A loop phenylalanine, next to a methionine, forms a small hydrophobic patch in an otherwise largely polar site on the target, a copper-transporting P-type ATPase. The binder is a nanobody, numbered sequentially along its chain rather than by an antibody scheme. All structures and changes in binding described here are predictions, not measurements.

Target sequence: MKKTYKIEVDCANCANLMEDAARKTPGVASATVNFMTQKMNVEFEEGQDPGQVMKAVLKACRKVEPDCEIEL

Starting nanobody: QLQLVESGGGLVQPGGSLRLSCEASGFTDSDGPMYWYRQAPGKQRELVAFIRRRGSTYYADSVKGRFTISRDNAKNTVYLQMNSLRPEDTAIYYCAKPAGGGGDVYDYWGKGTPVTVSS

Predicted structure:
């Protein structure tokens, strides 16, 4: 199952760090962060609750980029 | 009902200028991000510029220094000032704006305004 989220991120390197953090979050099968469109695409592992997983993703992203935003 | 309406396209000589407008209506975030894309015949659609909620901007390398994106939130309108136009700028120019929310964000597209740069 794939979902697209609006994000705010200030630079391309920052977007790469968010992408890496999302990919490492349990329940995420794949993720991309597009700095140009300010969006995150997330594919969830089967049986995962996107809401719970994305709360963890936001927490992980904020550890590497404290000023980032993901609209949930 | 969502709408994005582009205007201001036309025929112009190389070195000339055009100002494109995109008026948005029906969106809940009138001050949210807006994008300009273009598509030349036989090519993929490409990002030209965007403006974010807080006013920061981005430009593709091919247009930096020649194009300026701006907005007038009172009119729900974004502009693309195109200066020093070149034949390779010939394309249909589209504005786009993210719509939806939560995990279901998508881009809403205008119908486009054609720009031709030719002598």
């Amino acid at each position: 199952m794939k979902k697209t989220y609006k994000i705010e991120v200030d630079c391309a390197n920052c977007a790469n760090l968010m992408e890496d953090a999302a990919r490492k979050t349990p329940g995420v099968a794949s993720a991309t962060v597009n700095f140009m469109t300010q969006k995150m695409n997330v594919e969830f592992e089967e049986g995962q609750d996107p809401g719970q997983v994305m709360k963890a993703v936001l927490k992980a992203c904020r550890k590497v980029e404290p000023d980032c935003e993901i609209e949930l | 009902q969502l709408q994005l309406v582009e205007s201001g396209g036309g025929l112009v000589q190389p070195g000339g200028s055009l100002r494109l407008s995109c008026e948005a209506s029906g969106f809940t975030d009138s001050d949210g991000p807006m994008y300009w894309y273009r598509q030349a015949p036989g090519k993929q659609r490409e990002l030209v510029a965007f403006i974010r909620r807080r006013g920061s901007t981005y430009y593709a390398d091919s247009v930096k220094g020649r194009f300026t994106i701006s907005r007038d939130n009172a009119k729900n309108t974004v502009y693309l000032q195109m200066n020093s136009l070149r034949p390779e700028d010939t394309a249909i120019y589209y504005c786009a704006k993210p719509a939806g929310g939560g995990g279901d964000v998508y881009d809403y597209w205008g119908k486009g305004t054609p720009v031709t740069v030719s002598s």

## Round 1: D107T

Binder D107, in CDR3, forms a salt bridge with target K39. D107T scores below the starting design, which remains the running best. The variant cannot be placed reliably on the target, but a neutral threonine would forfeit the charge pair.

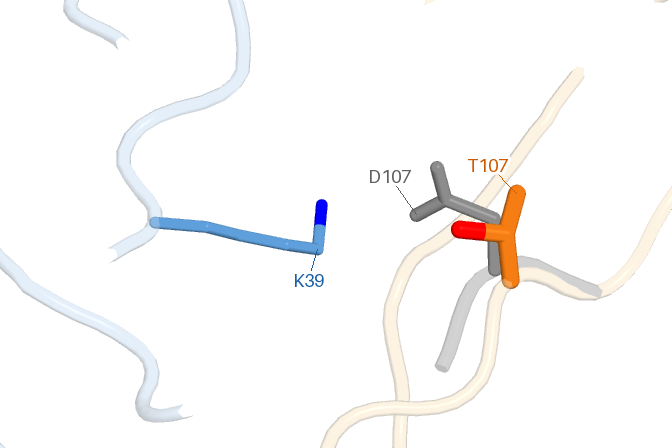
D107T laid onto the earlier pose near target K39, with the old side chain gray, the new one orange and target residues blue. Only one of the repeated predictions is pictured each time, with dashes for its possible hydrogen bonds; a bond that most other predictions lack is treated as absent in the text.

## Round 2: G103H

G103, in CDR3, makes a backbone-to-backbone hydrogen bond with target T4. Histidine here is expected to hurt. No dependable pose emerges, so it is only a guess that this pairing benefits from glycine's flexibility or small size.

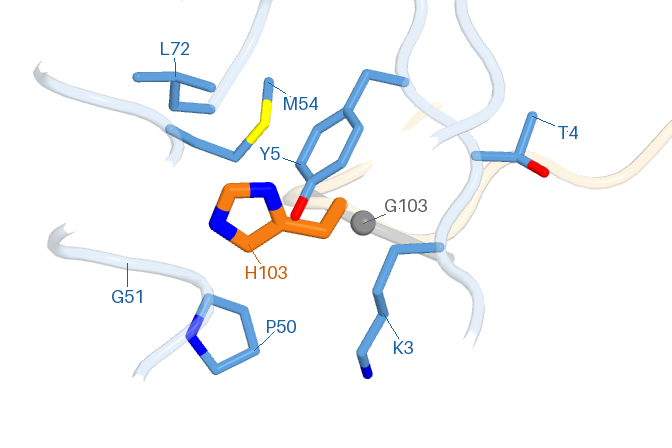
G103H laid onto the earlier pose, with target residues including K3, T4 and Y5.

## Round 3: D107W

D107W puts a large aromatic group in place of the aspartate that pairs with target K39. The modelled interaction gets weaker, and the pose is uncertain. Since two very different neutral residues both lose ground, the missing negative charge is the likely common cause.

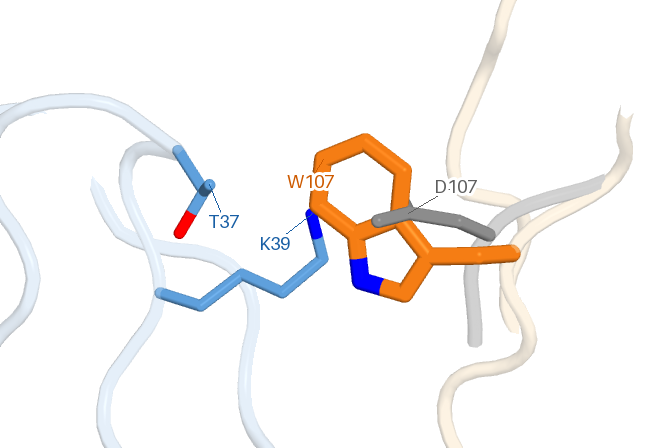
D107W laid onto the earlier pose beside target T37 and K39.

## Round 4: Y35F and P98T

Binder Y35, in CDR1, hydrogen-bonds to target K39 and the backbone of T37, while P98, in CDR3, rests against target K6. The double mutation scores far above the running best and replaces it.

Binder F35 now lies against target T37 and Q38, and T98 against K6 and K39. Elsewhere, binder P33 meets target E8, and R52 bonds to the target's D10 backbone. Binder R53 no longer sits near the like-charged target K6, although binder D29 approaches the like-charged E71. Removing a hydroxyl and a rigid proline may let the interface settle, but neither mutation can be credited alone.

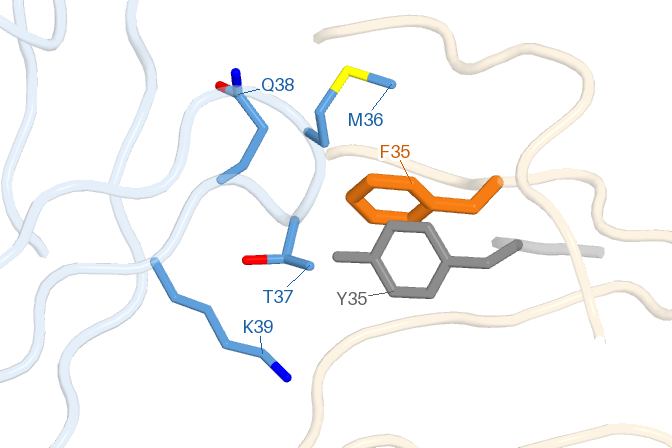
Y35F with target M36, T37, Q38 and K39.

## Round 5: R53N and R54Y

In CDR2, R53 forms salt bridges with target E8 and E69, and also meets E8 through packing and a backbone hydrogen bond. R54 pairs with target D10 and E69 and bonds to the D67 backbone. Exchanging them for asparagine and tyrosine is expected to hurt.

N53 has no stable contact, and Y54 only grazes E8. Other contacts come and go, but removing two positive charges from an acidic patch probably dominates.

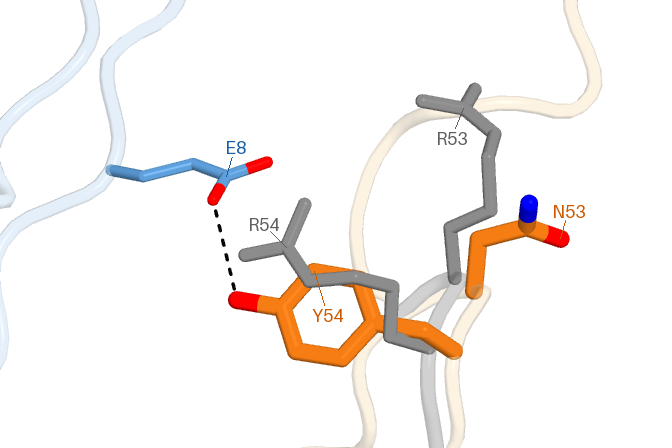
R53N and R54Y near target E8, with the old binder laid onto the new pose.

## Round 6: D29R and F35R

In CDR1, D29 pairs with target K6 and lies near E71, while binder F35 leans on target T37 and Q38. With arginine at both positions, the modelled interaction gets much weaker. The complex has no reliable arrangement. Repulsion from K6, a charge at a packing position, or both could be responsible.

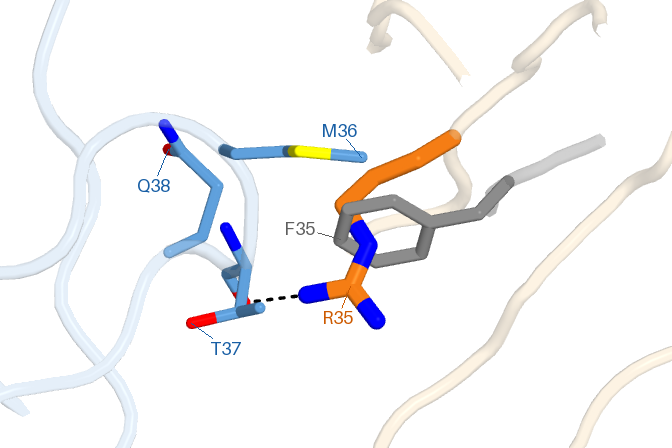
F35R with target M36, T37 and Q38.

## Round 7: R53H and R54N

The CDR2 arginines that engage target E8, D10, D67 and E69 become histidine and asparagine. This pair scores below the running best. H53 retains the backbone hydrogen bond to E8, but N54 merely brushes E8 and D10. The salt bridges from both positions disappear again, suggesting that polarity alone cannot replace charge here.

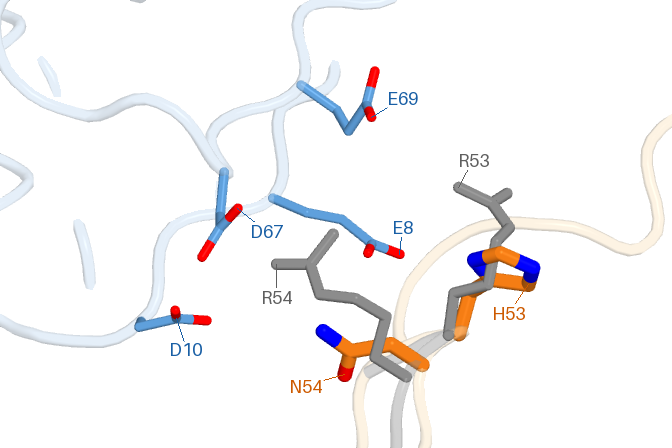
R53H and R54N with target E8, D10, D67 and E69.

## Round 8: S30D

S30, in CDR1, has no persistent contact with the target. An aspartate is expected to hurt. D30 gains a salt bridge with target K6 as binder D29 loses its own, and binder P33 leaves target E8. The added acid seems to compete for an occupied lysine, and new hydrogen bonds elsewhere do not compensate.

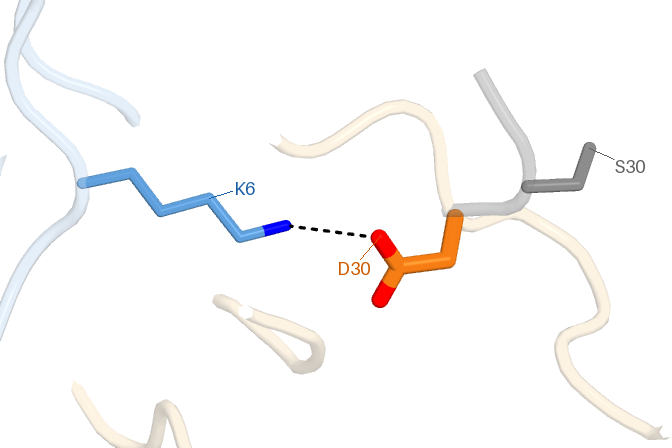
S30D near target K6, with the old binder laid onto the new pose.

## Round 9: G32S

G32S adds a small side chain at a CDR1 position with no regular target partner. The modelled interaction gets weaker. S32 makes only glancing contact with target K6. Despite some gains nearby, binder P33 and F50 lose their packing against target E8 and M36, respectively, so serine may disturb the neighboring residues.

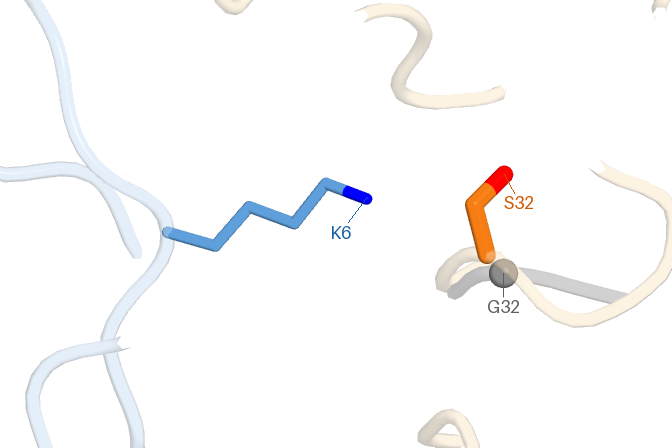
G32S near target K6, with the old binder laid onto the new pose.

## Round 10: P33V

P33, in CDR1, sits against target E8. Valine is expected to help, and P33V joins Y35F and P98T in the running best. V33 keeps that contact, binder R52 also packs against E8, and binder T98 and G100 gain backbone hydrogen bonds to target K6. Releasing proline's constraint plausibly lets the surrounding loops fit more closely.

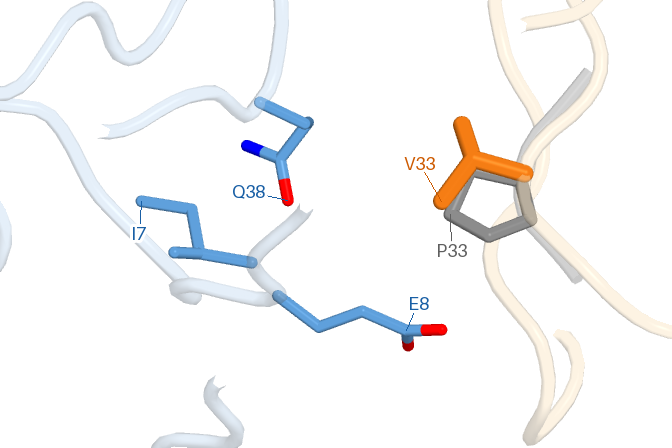
P33V with target I7, E8 and Q38.

## Round 11: G32S

Binder G32, still without a steady partner, again becomes serine, now beside V33. The variant scores below the running best. S32 skims target K6 and nothing else changes, so the contacts do not explain the result. Both serine outcomes would fit a backbone shape that prefers glycine.

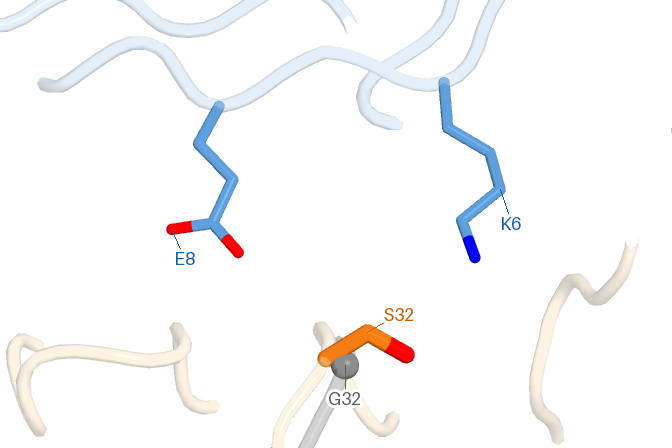
G32S with target K6 and E8.

## Round 12: G100R and G102V

In CDR3, G100 makes a backbone hydrogen bond to target K6, and G102 lightly touches target K3, Y5, E71 and L72. The two mutations together are expected to hurt considerably. R100 scarcely reaches E71, V102 finds no lasting contact, and binder G103 loses its backbone bond with target T4. The added bulk may distort the loop along the target strand.

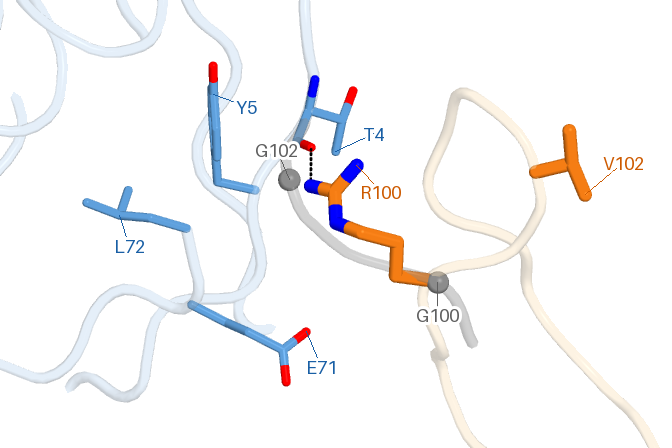
G100R and G102V with target T4, Y5, E71 and L72.

## Round 13: G100S

G100S alone changes the binder glycine whose backbone bonds to target K6. It scores far below the running best. S100 hydrogen-bonds to target E71 instead, and binder T98 loses its packing against target K39. Even a small side chain appears to disrupt the loop here, which may also contribute to the outcome of round 12.

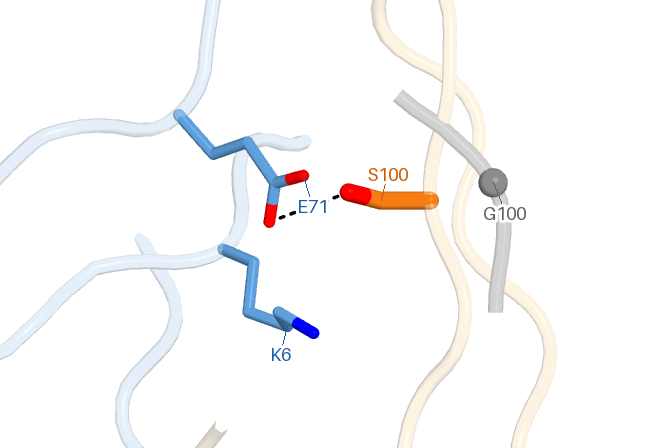
G100S with target K6 and E71.

## Round 14: R52L

R52, in CDR2, lies against target E8 and D10, bonds to the V9 backbone and forms a salt bridge with D10. With leucine, the modelled interaction gets much stronger, and the mutation is carried forward.

L52 nestles against target E8, V9, D10 and Q38. Binder V33 shifts its packing to Q38 and gains a backbone hydrogen bond to E8, and binder R54 packs against target D67, although G100 loses its bond to target K6. A compact hydrophobic side chain probably fits this spot better and avoids the cost of stripping water from arginine.

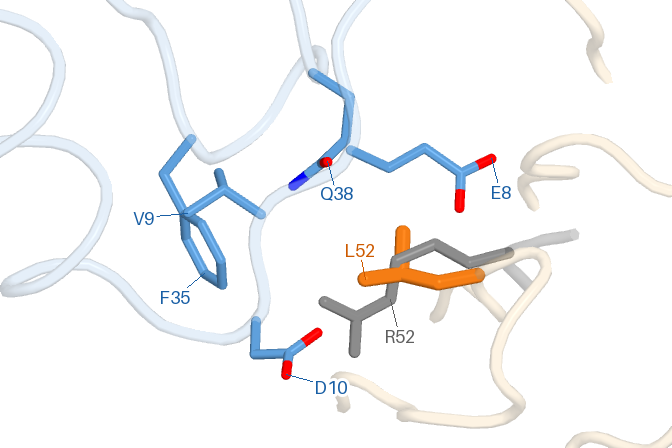
R52L with target E8, V9, D10, F35 and Q38.

## Round 15: R54S

Binder R54 now both packs against target D67 and forms a salt bridge with it. Serine is expected to hurt greatly. The nanobody adopts a different pose, in which S54 hydrogen-bonds to target Q48. This single mutation suggests that the arginine helps hold CDR2 at the acidic patch.

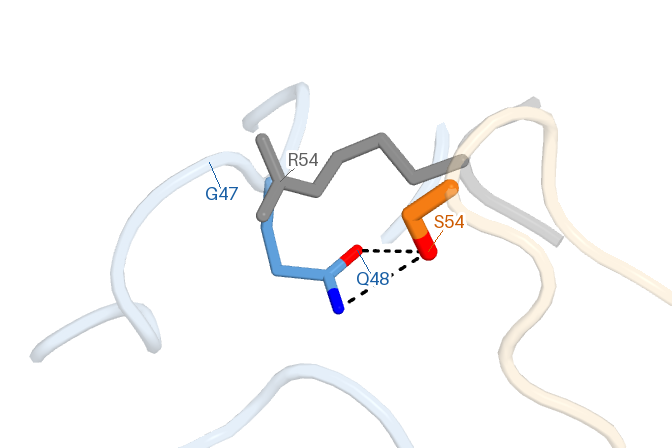
R54S near target G47 and Q48, with the old binder laid onto the new pose.

## Round 16: G103E

G103E places an acid at the binder position that pairs with the backbone of target T4. The modelled interaction gets weaker, even though E103 packs against target K3 and forms a salt bridge with it. Taken with G103H, this suggests that glycine's backbone freedom is worth more than an extra charge pair.

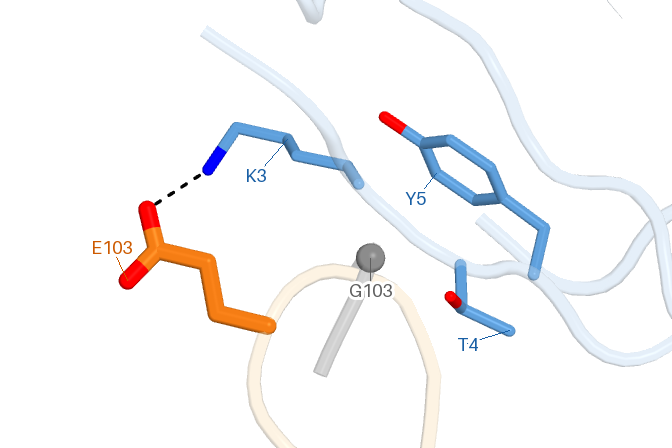
G103E with target K3, T4 and Y5.

## Round 17: V33I

Binder V33 has a backbone hydrogen bond to target E8 and rests against Q38. Isoleucine, one carbon larger, scores below the running best. I33 touches both residues but lacks the hydrogen bond, and binder R54 loses its salt bridge with target D67. The extra volume may nudge the loops out of position.

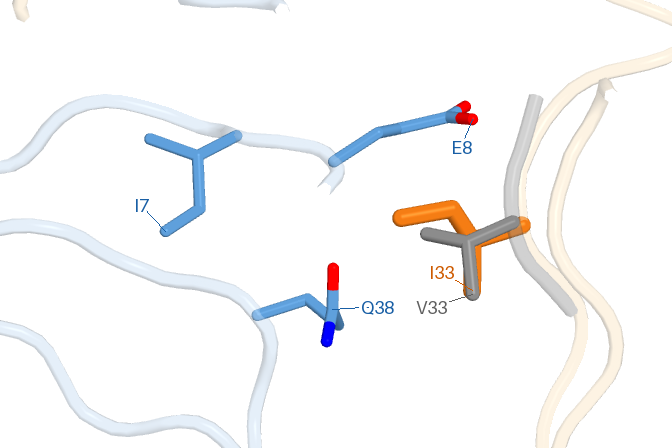
V33I with target I7, E8 and Q38.

## The resulting design

The overall best carries P33V, Y35F, R52L and P98T. It scores far above the starting nanobody, and its interface is predicted with confidence.

Final nanobody: QLQLVESGGGLVQPGGSLRLSCEASGFTDSDGVMFWYRQAPGKQRELVAFILRRGSTYYADSVKGRFTISRDNAKNTVYLQMNSLRPEDTAIYYCAKTAGGGGDVYDYWGKGTPVTVSS

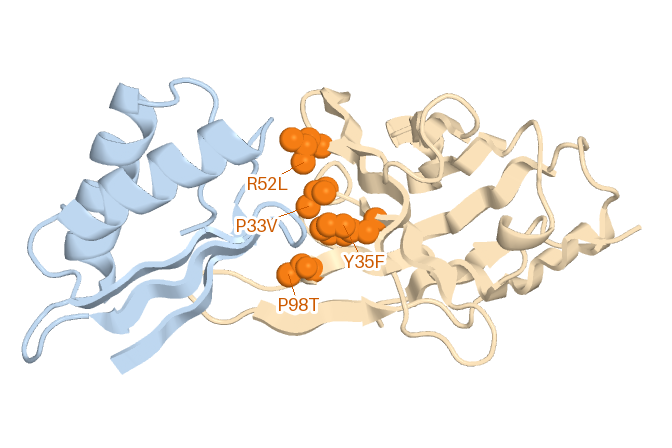
The final complex, with the target pale blue, the binder pale orange and side chains that differ from the start as orange spheres.

The predictions favor a binder that matches two oppositely charged regions of this target. Binder D29, D104 and D107 pair with target K6, K3 and K39, respectively. At the acidic loops, binder R53 engages target E8 and E69, and R54 engages D67.

Elsewhere, they favor closely fitting hydrophobic side chains: binder V33, F35 and L52 around target Q38, with binder L47, F50 and Y58 covering the patch formed by target F35 and M36. Binder T98 and V105 lie against target K6. The evidence for binder F35 and T98 comes from their joint introduction, and that for L47, F50, Y58, D104 and V105 from contacts alone.

Glycine is preferred at binder positions 32, 100 and 103, the last pairing with the backbone of target T4. The predictions argue against adding side chains there, neutralizing D107 or R54, enlarging V33, or placing a competing acid beside D29. A new salt bridge or hydrogen bond is not enough by itself to improve predicted binding.